The target was thioredoxin from Bacillales.

Target sequence: MTIYHATDATFHKELQGEGLTVVNFWAPWCGPCRMFAPILEAYDATGSHDVKLIKVNVDENADTASQFGIMGIPATILFKNGEAVDKKVGVMSLEGLKQFVSQHQ

Starting nanobody sequence: QLQLVESGGGLVQPGGSLRLSCEASGFTSSNGWDYWYRQAPGKQRELVAFITGYGSTNYADSVKGRFTISRDNAKNTVYLQMNSLRPEDTAIYYCAKWVDGSNVIWRYWGKGTPVTVSS

Structure prediction before any mutation:
């Protein structure tokens, strides 16, 4: 399992395909984002087979962040088959993240 | 009590210059990053420039070489020096900062200052 780091140039390519993709918007100076990062790693480690995880640094990739109206970080958007189906702003627990994704499976 | 107040906008001829200011008050965030955005009529708000907490700067391609962002930490003020202005620079200019929360950091916007570049 691998967490991908997308840029403004690669984001649409990384989002292509079937299935669920979790996209996390973050910045390195963001304290809550640092709290959420290990939760994302733990979720990835649970062996979720068909869920792709993508991170987007909002300061380096302002066009992508603007496209999705990101007004707070960390922000997590769930895509199904390339279309946004849900959004959560703020840190989630591991259980909360599991439920966030499973509601759309 | 959070405020971002832009000033220095106005009407200017093509080729002219303006210096925008954004004075911050009430912020306790330590991230130190400051941003300028602009929004032309009927268009989405776009990033113009930012300055990091360490002083590194970044510019949109459309303004590189013409605009300069700078910061005076003693005055809690960020500036945008705009030179060689063009009609396509006409927009409302906004400064922005991130605001710390308990489990999220939010983008906070100023009220905007209008800039018109016209003959």
């Amino acid at each position: 399992m691998t967490i991908y780091h997308a840029t403004d140039a690669t984001f649409h390519k990384e989002l292509q395909g079937e299935g669920l993709t979790v996209v996390n918007f973050w910045a390195p100076w963001c304290g809550p984002c640092r709290m959420f990062a290990p939760i994302l790693e733990a979720y990835d480690a649970t062996g979720s087979h068909d869920v792709k995880l993508i991170k987007v640094n909002v300061d380096e990739n302002a066009d992508t962040a603007s496209q999705f109206g990101i007004m707070g970080i960390p922000a997590t958007i769930l895509f199904k088959n390339g279309e946004a189906v849900d959004k959560k702003v703020g840190v989630m627990s591991l259980e909360g993240l599991k439920q966030f994704v499973s509601q759309h499976q | 009590q959070l405020q971002l107040v832009e000033s220095g906008g106005g009407l200017v001829q093509p080729g002219g210059s303006l210096r925008l200011s954004c004075e911050a008050s009430g912020f306790t965030s330590s991230n130190g990053w400051d941003y300028w955005y602009r929004q032309a009529p009927g268009k989405q708000r776009e990033l113009v420039a930012f300055i990091t907490g360490y002083g590194s700067t970044n510019y949109a391609d459309s303004v590189k070489g013409r605009f300069t962002i700078s910061r005076d930490n003693a005055k809690n003020t960020v500036y945008l020096q705009m030179n060689s202005l063009r009609p396509e620079d006409t927009a409302i200019y906004y400064c922005a900062k991130w605001v710390d929360g308990s489990n999220v950091i939010w983008r906070y916007w100023g009220k905007g200052t209008p800039v018109t570049v016209s003959s």

All structures and binding effects described here were computed, and none was measured.

The first candidate combined S102D and V104T in the binder's CDR3, and its predicted binding was comparable to that of the starting design. Asp102 only grazed target Pro32, while Thr104 rested against target Gly72. The starting design, which had no reliable bound model for comparison, remained the reference.

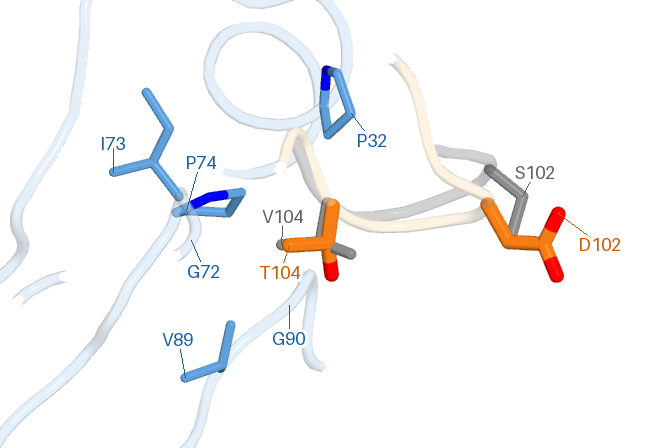
Replacements S102D and V104T near target Pro32 and Gly72, with old side chains in gray, new ones in orange and target residues in blue. Here and below, any dashes link polar atoms that lie close in one sampled model; the text follows the consensus of the predictions, so the two can differ.

The N103D and I105V variant was predicted to bind far better and became the reference. Asp103 formed a backbone-to-backbone hydrogen bond with target Val91, and Val105 did likewise with target Ile73 while nestling against target Trp29, Cys30 and Pro32. The smaller valine may have helped CDR3 settle along the target backbone, although the effects of the two replacements could not be separated.

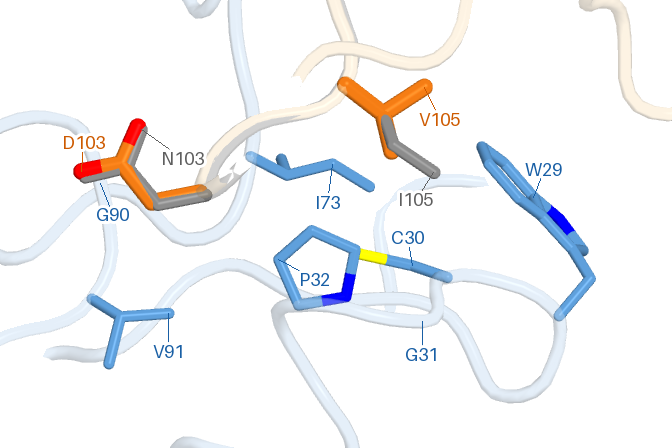
N103D and I105V beside target Trp29, Pro32, Ile73 and Val91.

When V104I and R107I were made, predicted binding fell sharply. In the reference, Val104 lay against target Gly72, Ile73 and Val89, and Arg107 hydrogen-bonded to the backbones of target Ile70 and Met71. The candidate could not be placed reliably, perhaps through crowding at position 104 or loss of the arginine's polar reach.

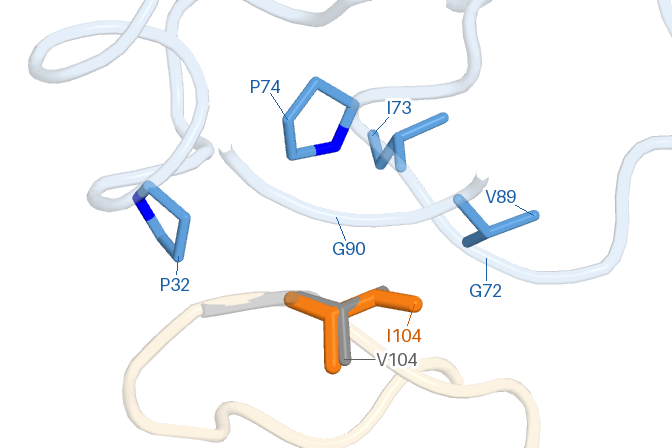
V104I among target Gly72, Ile73 and Val89.

W33R, in CDR1, rendered the binder neither more nor less potent in the predictions and was not retained. Trp33 had leaned on target Trp29 and Asp59; arginine kept the former contact and formed a salt bridge with the latter. The charge pairing plausibly offset the lost aromatic surface.

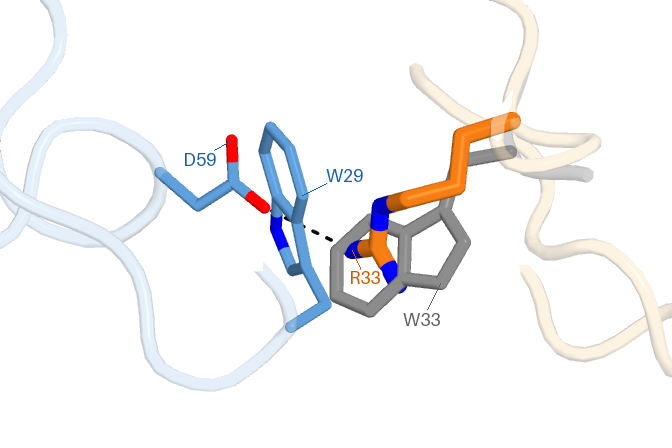
W33R beside target Trp29 and Asp59.

For predicted binding, V105A with R107N was strongly detrimental, and no dependable complex emerged. Alanine would cover less of target Trp29, Cys30 and Pro32 than valine had, and asparagine might not reach the backbone of target Ile70. Either shortening could have been responsible.

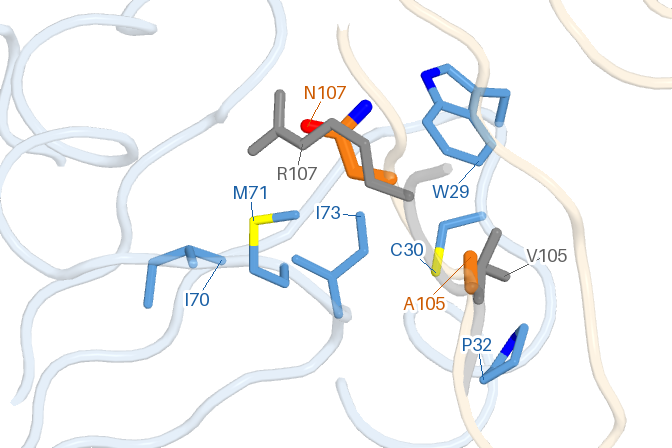
V105A and R107N near target Trp29, Pro32, Ile70 and Met71.

With Y35T in CDR1 and F50Y in CDR2, binding was expected to be much poorer. Both original rings had touched target Asp59, with Tyr35 also hydrogen-bonding to it, whereas neither new residue held a lasting contact. Binder Gln44 and Arg107 also lost hydrogen bonds to the backbones of target Asp63 and Ile70, respectively, suggesting a wider disturbance.

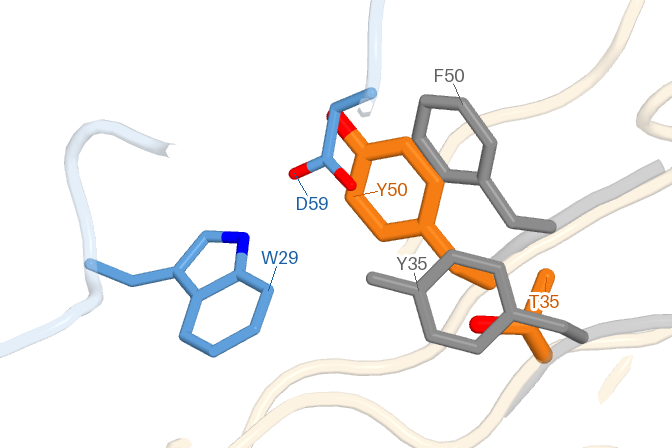
Y35T and F50Y near target Trp29 and Asp59.

The D103R and R107Y variant was computed to bind far worse and was dropped. It reversed the charge beside target Val91 and put a rigid ring where flexible arginine had met target Ile70 and Met71. Without a trustworthy bound model, the cause remained unresolved.

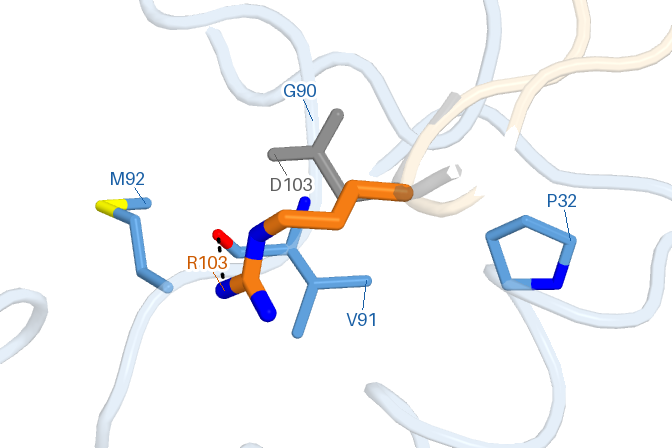
D103R near target Pro32, Gly90 and Val91.

Making D103L and W106V sent predicted binding steeply down and left the binder's placement uncertain. Trp106 had spanned target Met71, Gly72 and Val89, a largely nonpolar patch that valine was probably too small to cover. The leucine introduced near target Val91 may also have contributed.

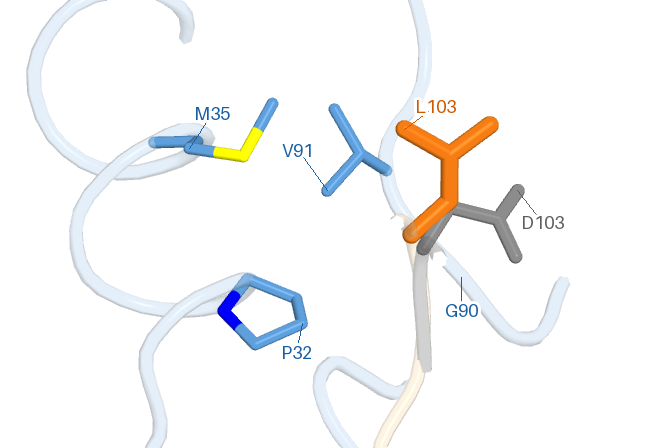
D103L near target Pro32, Met35 and Val91.

W33R together with G53K rendered the binder more potent in the predictions, and both replacements entered the reference. Arg33 again lay against target Trp29 and paired with target Asp59. Because W33R alone had been neutral, the gain appeared to require Lys53 in CDR2, but this residue made no persistent target contact that could explain it.

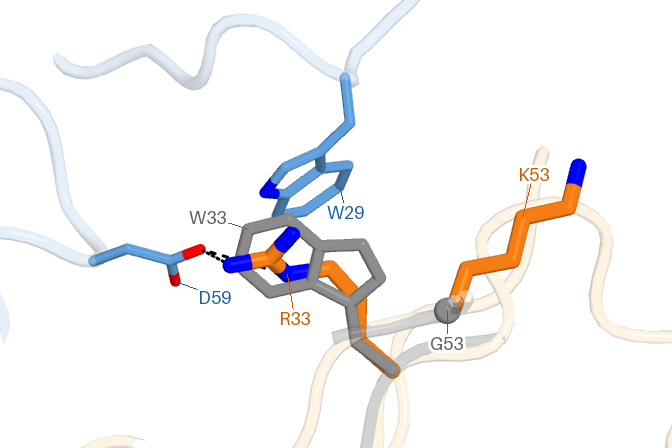
W33R and G53K shown with target Trp29 and Asp59.

The CDR3 pair W98F and W106L was highly detrimental to modelled binding. Trp98 had contacted target Trp29, Gly72 and Ile73, and Trp106 the neighbouring patch around target Met71 and Val89. Both new residues were still hydrophobic, yet no credible complex resulted, suggesting that the broad indole ring mattered at one or both positions.

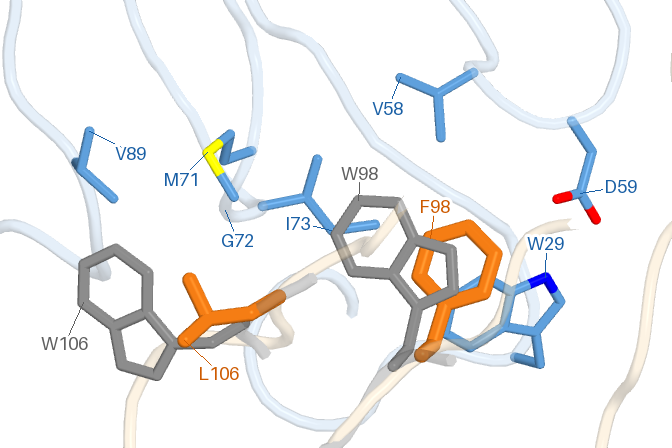
W98F and W106L near target Trp29, Met71, Ile73 and Val89.

With R107P alone, binding was predicted to be far poorer. Proline still touched target Met71, but the hydrogen bonds to the backbones of target Ile70 and Met71 disappeared. Proline has neither a backbone NH nor a side-chain donor, which probably explained this. Binder Tyr35 and Gln44 also lost contacts, and a new one between Val104 and target Gly90 did not compensate.

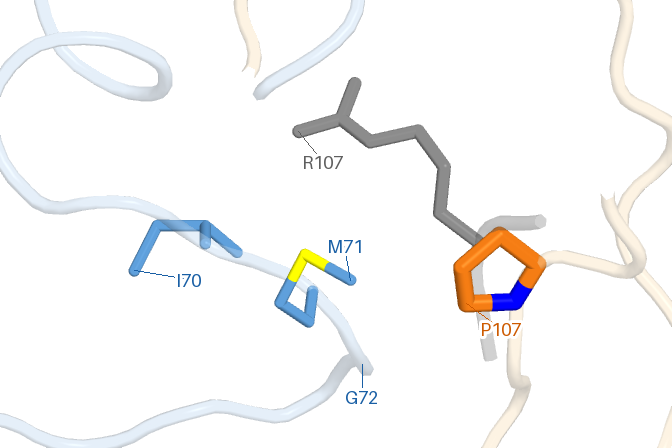
R107P beside target Ile70, Met71 and Gly72.

The V105W variant was predicted to bind better and was kept as the reference. Tryptophan gave up target Pro32 but preserved the packing against target Trp29 and Cys30 and the backbone bond to target Ile73. Elsewhere, binder Tyr35 gained a hydrogen bond to target Trp29, and framework Tyr37 engaged target Ala62 and the Asp59 backbone. The larger ring seemed to reseat the binder favorably, despite loss of the Arg33 salt bridge and of contacts made by binder Asn31 and Gln44.

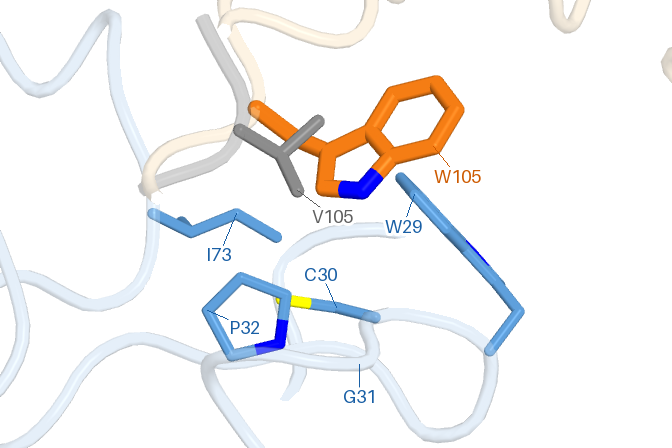
V105W beside target Trp29, Cys30, Pro32 and Ile73.

When V104H and R107I were introduced, computed binding dropped greatly. His104 retained target Val89 but lost target Gly72 and Ile73. Ile107 kept the backbone pairing with target Met71 but lacked the hydrogen bond that Arg107 now made to the target Val58 backbone. The binder shifted and its Tyr37 contacts were lost, possibly because histidine fitted poorly, the arginine anchor was missing, or both.

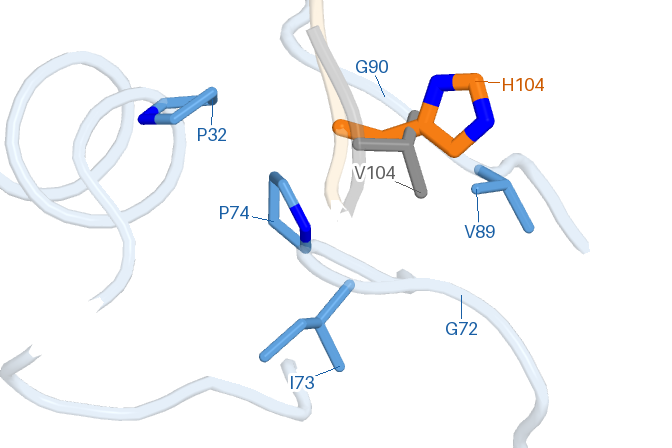
V104H among target Gly72, Ile73 and Val89.

R33K with D103R rendered the binder much less potent in the predictions. Lys33 exchanged packing against target Trp29 for a salt bridge with target Asp59, while position 103 only brushed the target before and after. Binder Tyr35 lost its bond to target Trp29, and Tyr37 its hold on target Asp59 and Ala62. These losses apparently outweighed the charge pair and new contacts from binder Asn31, Arg45 and Leu47.

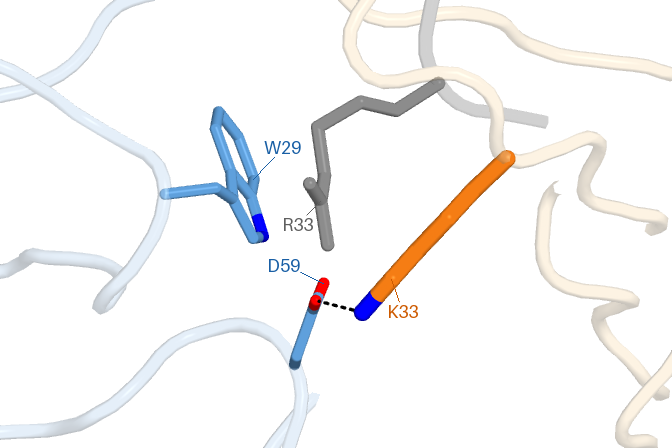
R33K beside target Trp29 and Asp59.

For expected binding, Y35H with R107V was severely detrimental. Tyr35 had hydrogen-bonded to target Trp29 and Asp59, which the shorter histidine scarcely reached. Val107 preserved the backbone pairing with target Met71 but lost target Val58. Both replacements shortened a hydrogen-bonding side chain, and either might have accounted for the decline.

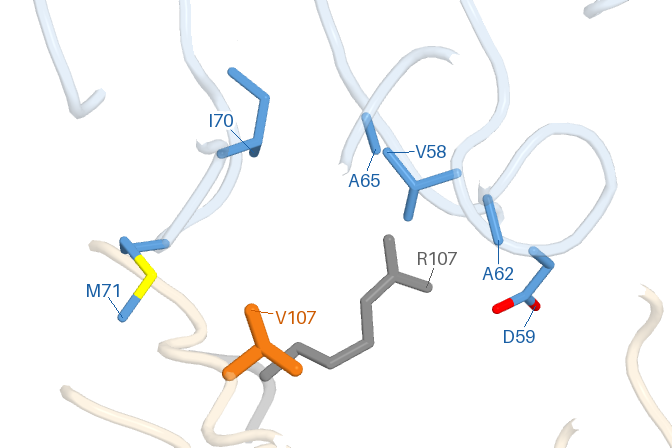
R107V near target Val58, Ile70 and Met71.

With R33Q and Y35F, predicted binding was far weaker, and no reliable bound arrangement was obtained. Phenylalanine lacked the hydroxyl with which Tyr35 had presumably bonded to target Trp29 and Asp59. That offered a reasonable explanation, although the loss of Arg33, which had rested on target Trp29, could not be excluded.

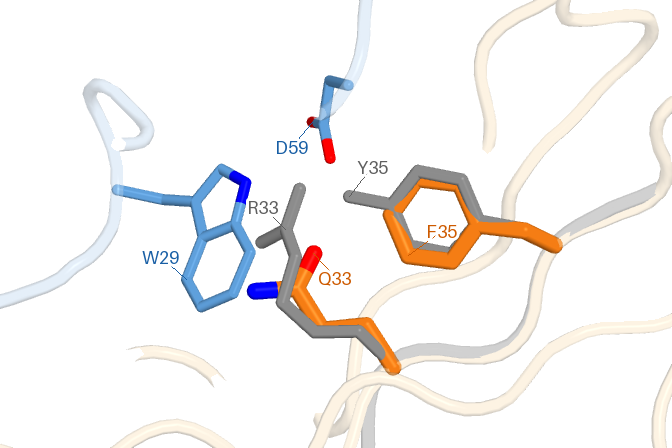
R33Q and Y35F near target Trp29 and Asp59, with the variant laid onto the reference pose.

The W105I variant was predicted to bind far worse and was discarded. Isoleucine kept the contacts with target Trp29, Cys30 and Ile73 and added target Pro32, so local contacts did not explain the result. However, binder Tyr35 and Tyr37 lost the hydrogen bonds gained with V105W, even as the Arg33 salt bridge returned. This supported the inference that Trp105 acted by positioning the wider interface.

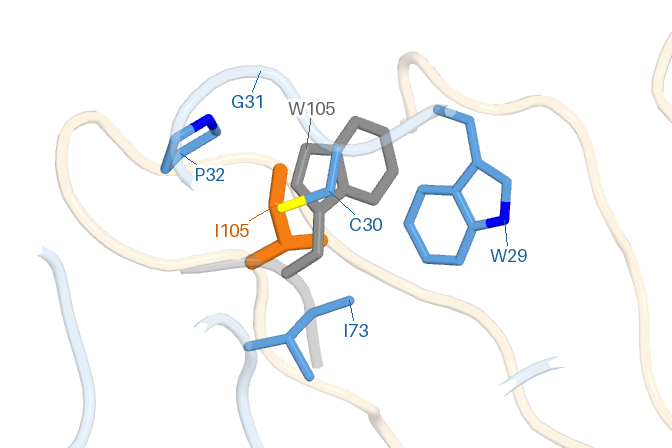
W105I beside target Trp29, Cys30, Pro32 and Ile73.

The best design overall carried W33R, G53K, N103D and I105W relative to the start. It was predicted to bind far better than the starting design, through a confidently modelled interface.

Final sequence: QLQLVESGGGLVQPGGSLRLSCEASGFTSSNGRDYWYRQAPGKQRELVAFITKYGSTNYADSVKGRFTISRDNAKNTVYLQMNSLRPEDTAIYYCAKWVDGSDVWWRYWGKGTPVTVSS

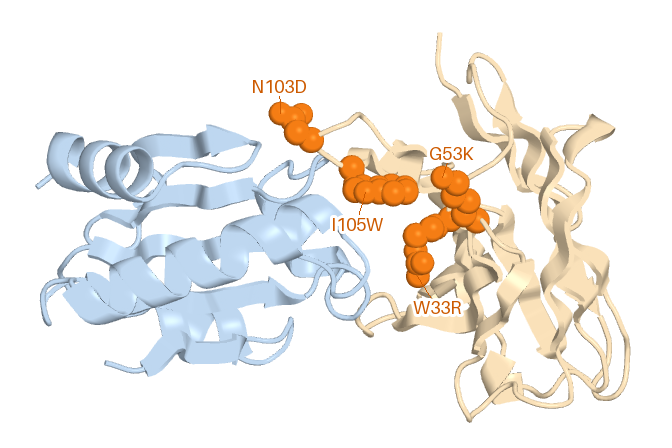
The whole final complex, with the target in pale blue, the binder in pale orange and side chains differing from the start as orange spheres.

Taken together, the predictions favored a CDR3 that paired its backbone with target Met71 and Ile73 and covered the adjacent nonpolar surface. Large aromatic residues suited this role: Trp98 against target Trp29, Val58 and Ile73, Trp105 against target Trp29 and Cys30, and Trp106 against target Met71, Gly72 and Val89. They were accompanied by a compact Val104 and a long donor, Arg107, reaching the target Val58 backbone. Outside CDR3, the favored arrangement had Tyr35 and Tyr37 hydrogen-bonding around target Asp59 and a large residue at position 33 lying on target Trp29. Framework Gln44, Arg45 and Trp109 added contacts with target Asp8, Asp63 and Ala62, respectively.

The predictions argued most directly against proline at binder position 107 and against valine or isoleucine in place of Trp105. Smaller residues at 98 and 106, bulkier ones at 104, and other replacements of Tyr35, Asp103 or Arg107 also fared poorly, although only paired changes tested them. A salt bridge to target Asp59 appeared dispensable, and less valuable than the tyrosine hydrogen bonds.